The binder covered a patch of the Peptidase S26 domain-containing protein from Parasutterella that was made largely of loops, together with a short helix and parts of several strands. This surface offered aromatic and aliphatic side chains, a few charged groups and stretches of exposed backbone.

Target sequence: MSRMKAHPRVFWHRLKDHVRRFGWIWLAVFLILSLVNHRWHLALNRSHSLPFKLFAIERGQKEVKVGDYVAFEPKPSAVGGYRLTFIKEVGCGPGQTLTRENRTFYCDGKELTTAKERALNGNPLVATQPQVLGEDQYFVRGTHKDSYDSRYEAFGLIDRCRFSGKAHPLF

The starting design was an 80-residue minibinder: MSDFERAIELADQAYEAESSEEIRRVLREMRKNGGVHSEEFFMNLNESERKELHARFNRVFEKRGEGPFSLFFNSFFFES

Folding the sequences together gives this model.
Amino acid sequence: MSRMKAHPRVFWHRLKDHVRRFGWIWLAVFLILSLVNHRWHLALNRSHSLPFKLFAIERGQKEVKVGDYVAFEPKPSAVGGYRLTFIKEVGCGPGQTLTRENRTFYCDGKELTTAKERALNGNPLVATQPQVLGEDQYFVRGTHKDSYDSRYEAFGLIDRCRFSGKAHPLF
Amino acid sequence: MSDFERAIELADQAYEAESSEEIRRVLREMRKNGGVHSEEFFMNLNESERKELHARFNRVFEKRGEGPFSLFFNSFFFES
Repeated sequence: MSRMKAHPRVFWHRLKDHVRRFGWIWLAVFLILSLVNHRWHLALNRSHSLPFKLFAIERGQKEVKVGDYVAFEPKPSAVGGYRLTFIKEVGCGPGQTLTRENRTFYCDGKELTTAKERALNGNPLVATQPQVLGEDQYFVRGTHKDSYDSRYEAFGLIDRCRFSGKAHPLF
Repeated sequence: MSDFERAIELADQAYEAESSEEIRRVLREMRKNGGVHSEEFFMNLNESERKELHARFNRVFEKRGEGPFSLFFNSFFFES
């Protein structure tokens, strides 16, 4: 057996020095990333309902305003019991008045969107009824004409309790 | 076969599944692009179809969501 292992001791000391010098930096980076991941996550938009492809979800942030984007789980009845996360824009919020002329919706007089009369398979679509939104109720919408959102009665208004968090469009 | 009938068939397959491989196959079929989980699919359903689909998936969740593999089943079942 060779006794020519003097080089491993030099390597060991340099490795230990690197870990000592930069180990705290790596630990700090890991801790920061863990804290960020606890409050935030990234979500790809796989649908066409909004023009953005990537969102940063602020977990647990349920206080949103008109024009904000929100991640939420729709009512189970709207999606046949599937547990899906949708991302839509808030069009109308608590205490505001949702009105409708024909099939075009307005929030406090501001035009929002128009409900299609029929789905792509020809089935009729029932528009949501005009109402004053309750304390925790939101009208959510996508910008696409084929968006499945609060303009249809089957989807309905979304309660704040269904929010996963505020969605921040990135691009 | 309509997309509704396919969704019901997949729910029944998930209910009757005897192996983890069969459950994973059914979940992959549900998630296929243009499959039975798109916004278009849900918009095409009438009220009767939504109620039936909901009832079928509820019994799947009751059987699979509380079983020995519930963490894996729930994590695979509904992601968008």

All structures and binding outcomes described here were predicted by computation, and none was measured. Each variant carried one substitution and was compared with the baseline, the best design up to that point.

Under S80N, predicted binding to the target was preserved. Ser80, the binder's last residue, had no stable contact, and asparagine only grazed the target's Arg46, Thr85 and Phe86. Exchanging one small polar group for another at this loose end seemed to matter little, and serine was kept.

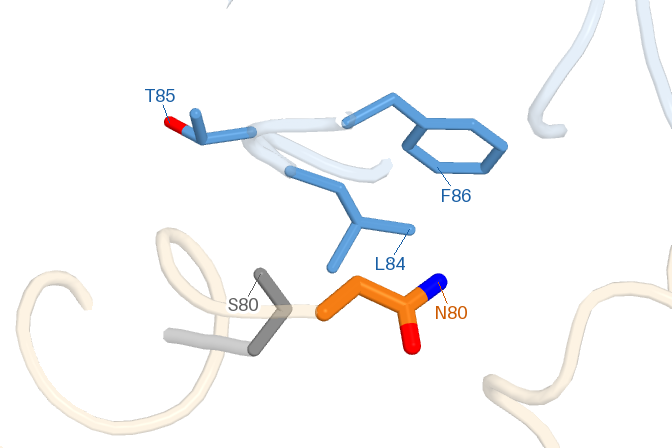
S80N beside the target's Leu84, Thr85 and Phe86, with the old side chain in gray, the new one in orange and target residues in blue. These views use one predicted model apiece and draw its polar contacts as dashes; the discussion ignores those that don't recur across predictions.

When N44V was made, predicted binding went down sharply. Asn44, in the binder's third helix, had hydrogen-bonded to the backbone of the target's Leu120 and Asn121, while its own backbone bonded to Asn121 and Asn123. With valine, no reliable complex could be modelled. Valine has no polar side-chain group and branches close to the backbone, so it probably could not sustain this network. Asn44 stayed.

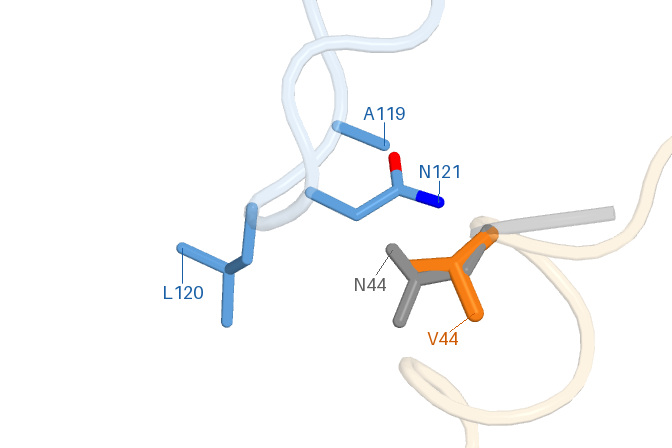
N44V next to the target's Ala119, Leu120 and Asn121.

In the presence of E39L, modelled binding appeared greatly diminished. Glu39, also in the third helix, had formed a salt bridge with the target's Lys88, hydrogen-bonded to Ser49 and the backbone of Tyr148, and rested against Phe86 and Tyr148. The leucine variant had no dependable placement on the target and was discarded. A hydrocarbon here would probably cover polar groups without satisfying them.

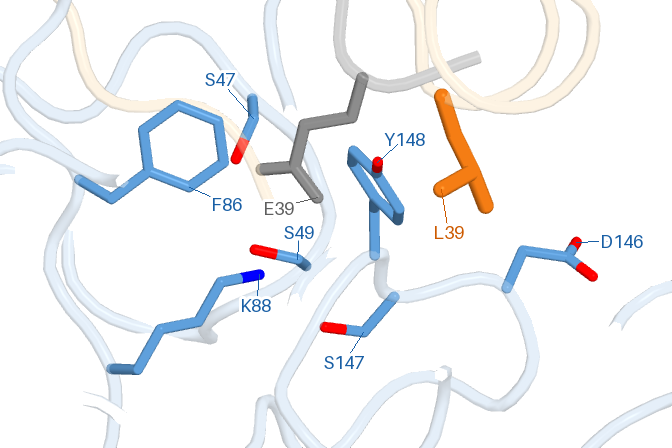
E39L among target residues including Ser49, Phe86, Lys88 and Tyr148.

Binding under E39A was predicted to be impaired. Alanine gave up the glutamate's polar bonds and only brushed the target's Tyr148. Elsewhere, the binder's Val36 lost a backbone hydrogen bond to the target's Tyr82, while the binder's Glu79 came against the target's Phe86. The penalty was smaller than with leucine, perhaps because a vacancy among polar groups costs less than a bulky nonpolar occupant. The baseline was unchanged.

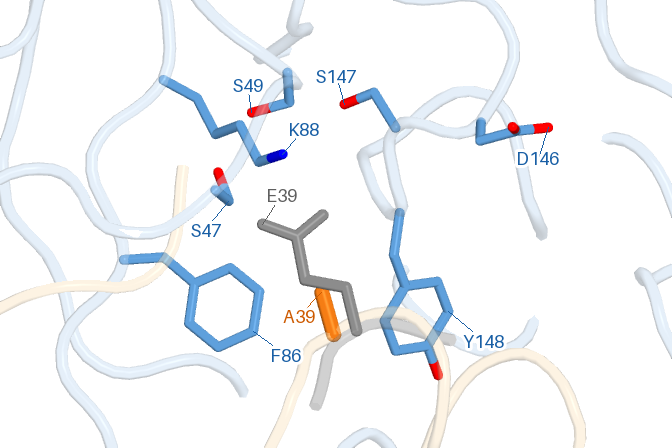
E39A with the target's Ser49, Phe86, Lys88 and Tyr148 nearby.

With E39N, predicted binding went up. Asparagine replaced the salt bridge to the target's Lys88 with a hydrogen bond, kept the bond to the Tyr148 backbone, and lay against Ser147 and Tyr148. The binder's Phe41 took up contact with the target's Tyr82 as Val36 and His37 let go, and the binder's Glu40 approached the target's similarly charged Asp146. Together, the substitutions at position 39 suggested that hydrogen bonding mattered more than charge, an amide being able both to donate and to accept. This variant became the baseline.

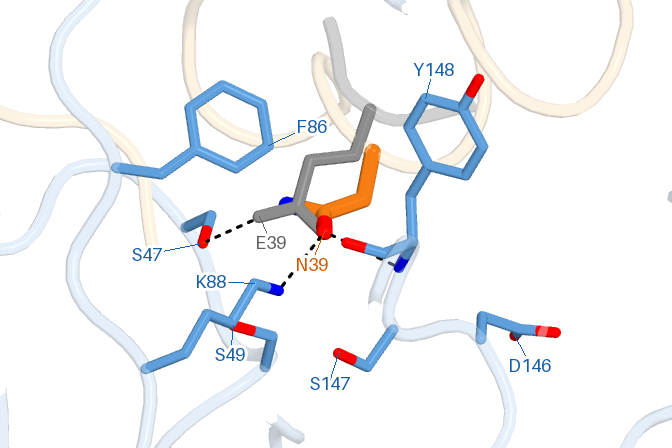
E39N near the target's Ser47, Lys88, Ser147 and Tyr148.

In the presence of R50S, predicted binding appeared much weaker. Arg50, in the binder's fourth helix, had lain against the target's Ala78. Serine instead hydrogen-bonded to the backbone of Ser77, and the binder's Glu40 and Phe57 lost contact with the target's Asp146 and Gly81, respectively. The new bond evidently did not compensate, possibly because serine lacked arginine's reach. Arginine was retained.

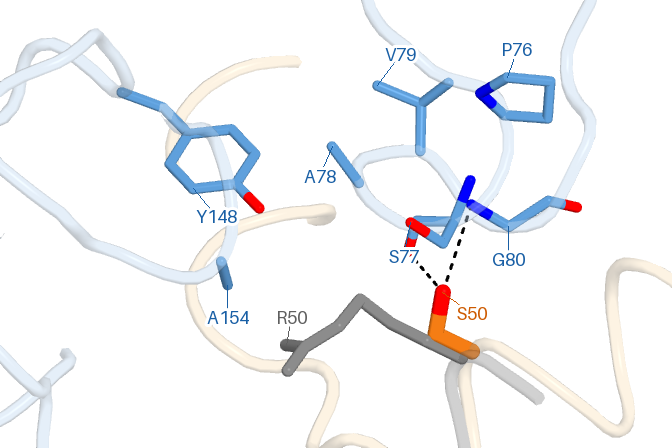
R50S beside target residues including Pro76, Ser77 and Ala78.

Under F78W, computed binding was essentially preserved. In the baseline, Phe78 of the binder's tail rested on the target's Ala43, Thr85 and Ile87. Tryptophan settled on Tyr82 and Leu84 instead and made a backbone-to-backbone hydrogen bond with Thr85. The tail seemed able to trade one resting place for another without profit, and Phe78 remained.

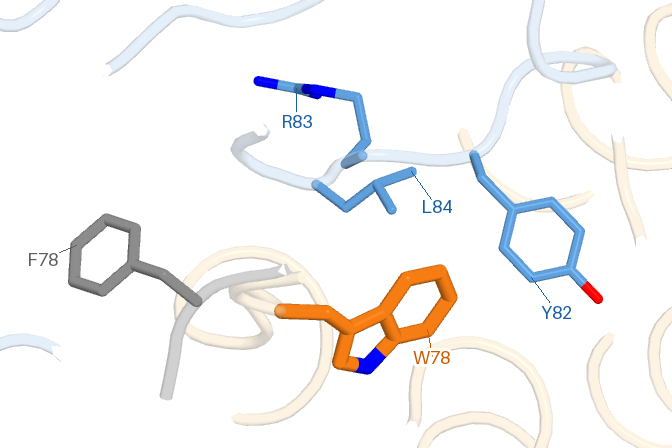
F78W near the target's Tyr82, Arg83 and Leu84, with the old binder superimposed on the new pose.

When F61Y was introduced, predicted binding rose. Phe61, in the binder's fourth helix, had leaned on the target's Arg83. Tyrosine kept that contact and also packed against Gly81 and hydrogen-bonded to its backbone. The binder's Met30 and Phe76 gained contacts with the target's Tyr82 and His41, respectively. Glycine leaves its backbone accessible, so the added hydroxyl probably found a ready partner while the ring continued to pack. The baseline now carried both E39N and F61Y.

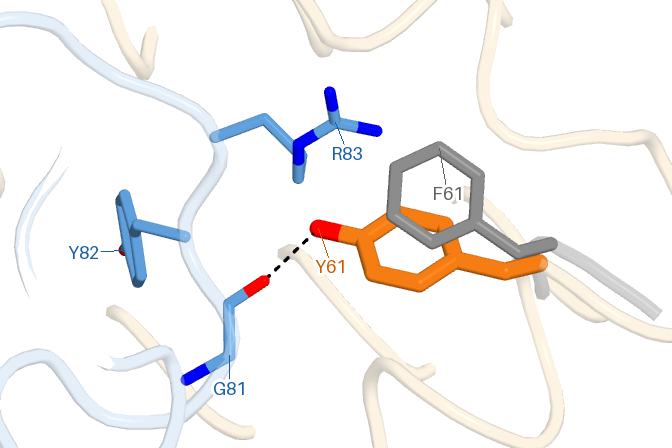
F61Y against the target's Gly81, Tyr82 and Arg83.

In the presence of F72Y, modelled binding appeared diminished. Phe72, in a binder loop, had only skimmed the target's Arg83 and Leu84, and tyrosine made no lasting contact. The binder's Val36 reached the target's His48, but its Met30, Phe42 and His54 lost interactions with the target's Tyr82, Phe86 and Gly80, respectively. Here the added hydroxyl found no target partner, and the cost may have come from a shift in the overall fit. The substitution was dropped.

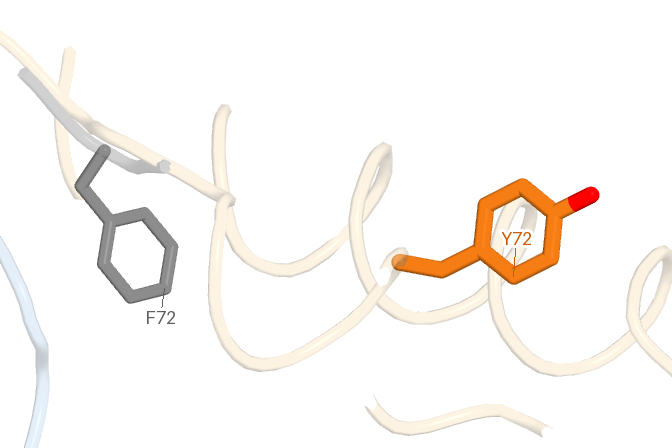
F72Y, with the old binder overlaid on the new pose and no target residue close enough to be drawn.

Predicted binding under R50Y was severely impaired. With tyrosine replacing the binder arginine that had rested on the target's Ala78, no trustworthy complex emerged. Since a small polar residue and a large aromatic one had both fared poorly, the position may have needed arginine's flexible length or its charge, although the modest contact with Ala78 did not explain so strong a preference. Arg50 again stayed.

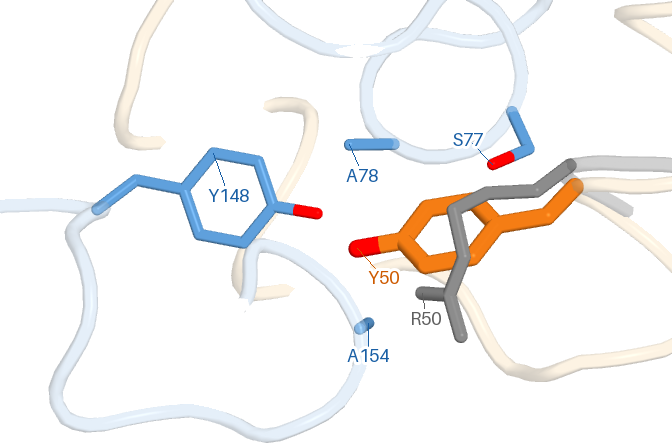
R50Y near the target's Ser77, Ala78, Tyr148 and Ala154, with the variant superimposed on the earlier design's pose.

With S75N, predicted binding stayed about level. The backbone of the binder's Ser75 had hydrogen-bonded to the target's His41, whereas asparagine held no consistent contact. The binder's Asn39 also lost a bond to the target's Ser47, while its Phe73 gained packing on the target's Arg83. The tail's bond to His41 thus seemed dispensable, but nothing was gained overall and the baseline stood.

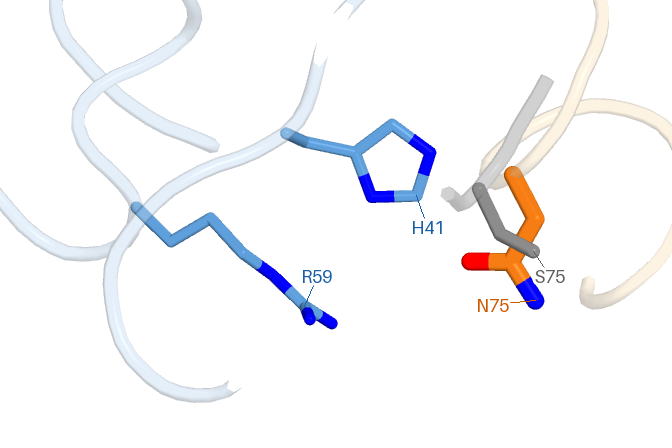
S75N beside the target's His41 and Arg59.

In the presence of A7L, computed binding appeared reduced. Ala7, in the binder's first helix, had scarcely reached the target's Tyr82, and leucine packed against it. However, the binder's Met30 exchanged its packing on Tyr82 for a backbone hydrogen bond, and Asn39 lost its interactions with the target's Ser47 and Ser147. The extra bulk probably crowded a tyrosine that was already well surrounded, disturbing more than it added. Alanine was kept.

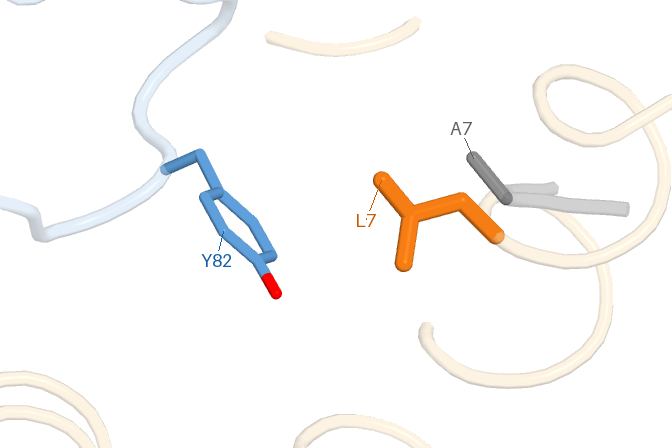
A7L next to the target's Tyr82.

Binding under F42Y was predicted to be strongly impaired. Phe42, in the binder's third helix, had nestled among the target's Val79, Tyr82, Leu84, Phe86 and Tyr148. Tyrosine kept most of these neighbours but lost Tyr82 and formed no hydrogen bond. The binder's Phe41 and Phe76 also lost their packing on the target, and Tyr61 its bond to the target's Gly81. Burying an unpaired hydroxyl in a hydrophobic pocket is costly, which likely explains why the change that helped at position 61 hurt here. Phe42 was retained.

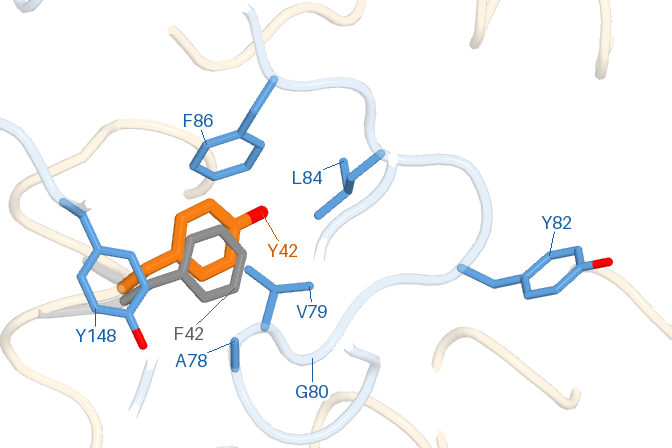
F42Y among target residues including Val79, Tyr82, Leu84, Phe86 and Tyr148.

When R31W was made, predicted binding stayed much the same. Arg31, in the binder's second helix, had been only in glancing contact with the target's Arg46. Tryptophan packed on that residue and bonded to it through its own backbone. Rings often lie well against arginine, but these added contacts brought no clear benefit, and the substitution was not adopted.

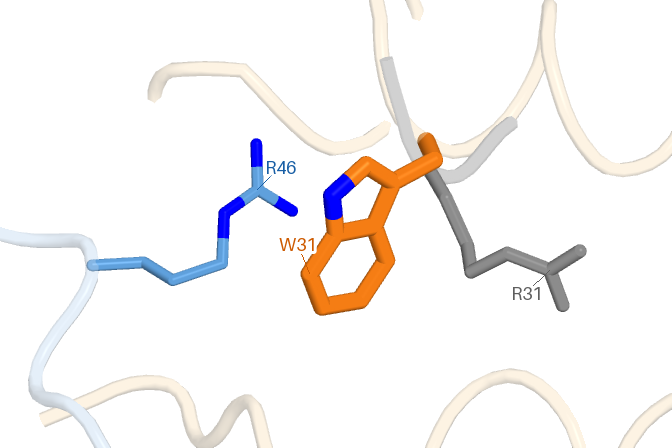
R31W beside the target's Arg46.

In the presence of H54G, modelled binding appeared greatly diminished. His54, in the binder's fourth helix, had covered the target's Pro76, Gly80 and Gly81 and shared a backbone hydrogen bond with Gly80. Glycine only grazed Gly80 and Tyr82. The binder's His37 and Arg50 found new contacts, but Met30, Tyr61 and Glu66 lost their interactions with the target's Tyr82, Gly81 and Arg83, respectively. Removing the ring probably left a gap over this glycine-rich loop, and glycine may also have loosened the helix. Histidine remained.

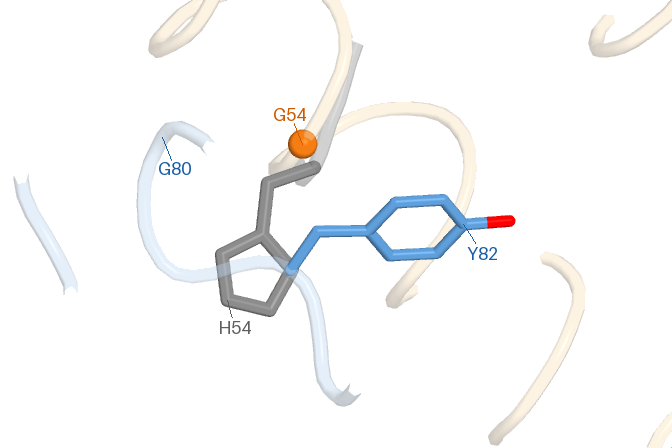
H54G near the target's Gly80 and Tyr82, with the old binder laid over the new pose.

Under E40A, predicted binding was impaired. Glu40, in the binder's third helix, had hydrogen-bonded to the target's His48 and packed on Leu120, though it sat close to the negative charge of Asp146. Alanine kept only a faint contact with Leu120, while the binder's Phe73 reached the target's Arg83. The glutamate's bond and packing apparently outweighed any repulsion, and it was kept.

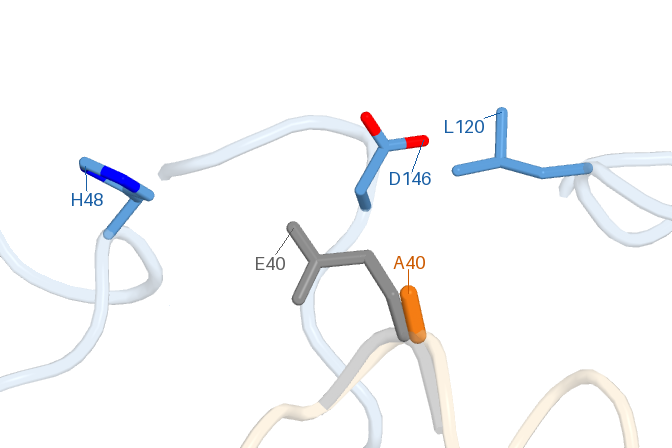
E40A among the target's His48, Leu120 and Asp146.

With Y61S, predicted binding fell steeply. The binder's Tyr61 had packed on the target's Gly81 and Arg83 and bonded to the Gly81 backbone, but serine held on to neither. The binder's Met30, Asn39 and Phe42 also lost some packing, although its Phe77 gained a backbone bond to the target's Thr85. A hydroxyl alone seemed insufficient without a ring to fill the space and carry it to its partner. Tyr61 stayed in the baseline.

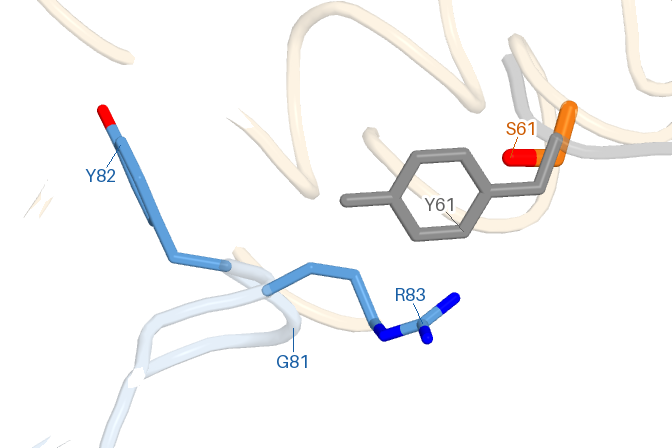
Y61S facing the target's Gly81, Tyr82 and Arg83.

In the presence of E66Q, computed binding appeared diminished. Glu66, in a binder loop, had formed a salt bridge with the target's Arg83. Glutamine made no persistent contact, and the binder's Phe76 left the target's His41. Because the two side chains are nearly the same size, the missing charge was the likely cause. Glutamate was retained.

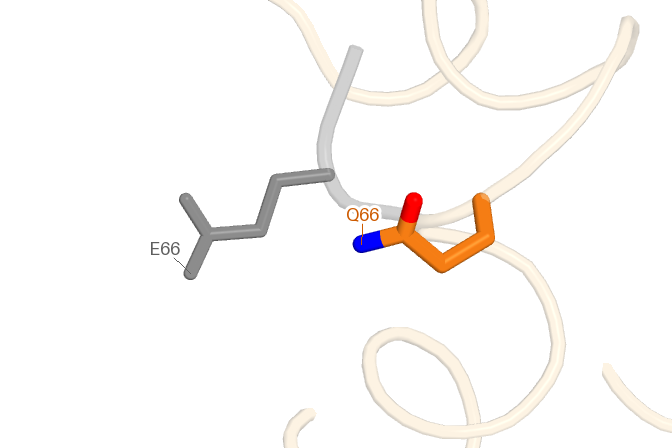
E66Q, with the old binder superimposed on the new pose and no target residue near enough to be drawn.

The best design overall therefore combined E39N and F61Y. It had a confidently modelled interface and was predicted to bind far better than the starting design.

Final sequence: MSDFERAIELADQAYEAESSEEIRRVLREMRKNGGVHSNEFFMNLNESERKELHARFNRVYEKRGEGPFSLFFNSFFFES

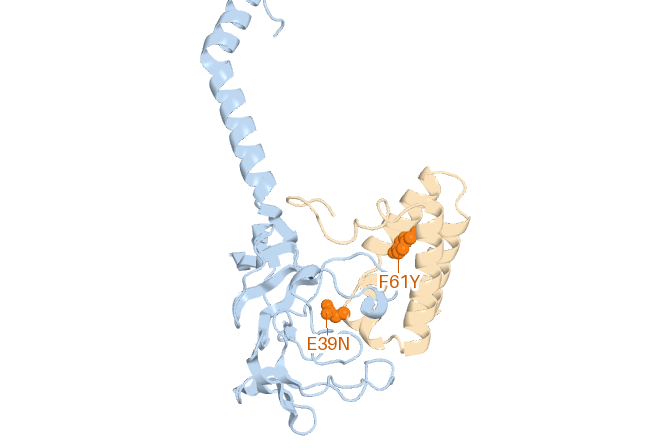
The whole final complex, with the target in pale blue, the binder in pale orange and the side chains changed by E39N and F61Y as orange spheres.

The predictions favored a binder that gripped this target mainly through its third and fourth helices. On the third, they favored a nonpolar ring, Phe42, in the pocket lined by the target's Val79, Tyr82, Leu84, Phe86 and Tyr148. Around it they favored hydrogen-bonding side chains: Asn39 facing the target's Lys88 and Tyr148, Glu40 facing His48, and Asn44 facing the backbone of Leu120 and Asn121. On the fourth helix, they favored the long Arg50 over the target's Ala78, the His54 ring over Gly80 and Gly81, and Tyr61 to pack and bond at Gly81. In the loop beyond, they favored a negative charge at position 66 opposite the target's Arg83.

The changes to avoid, by the same predictions, were nonpolar residues at binder positions 39, 40 and 44, an added hydroxyl at 42 or 72, extra bulk at 7, a rigid ring at 50, and shortened side chains at 50, 54 or 61. Positions 31, 75, 78 and 80 tolerated the substitutions tried but offered no predicted gain.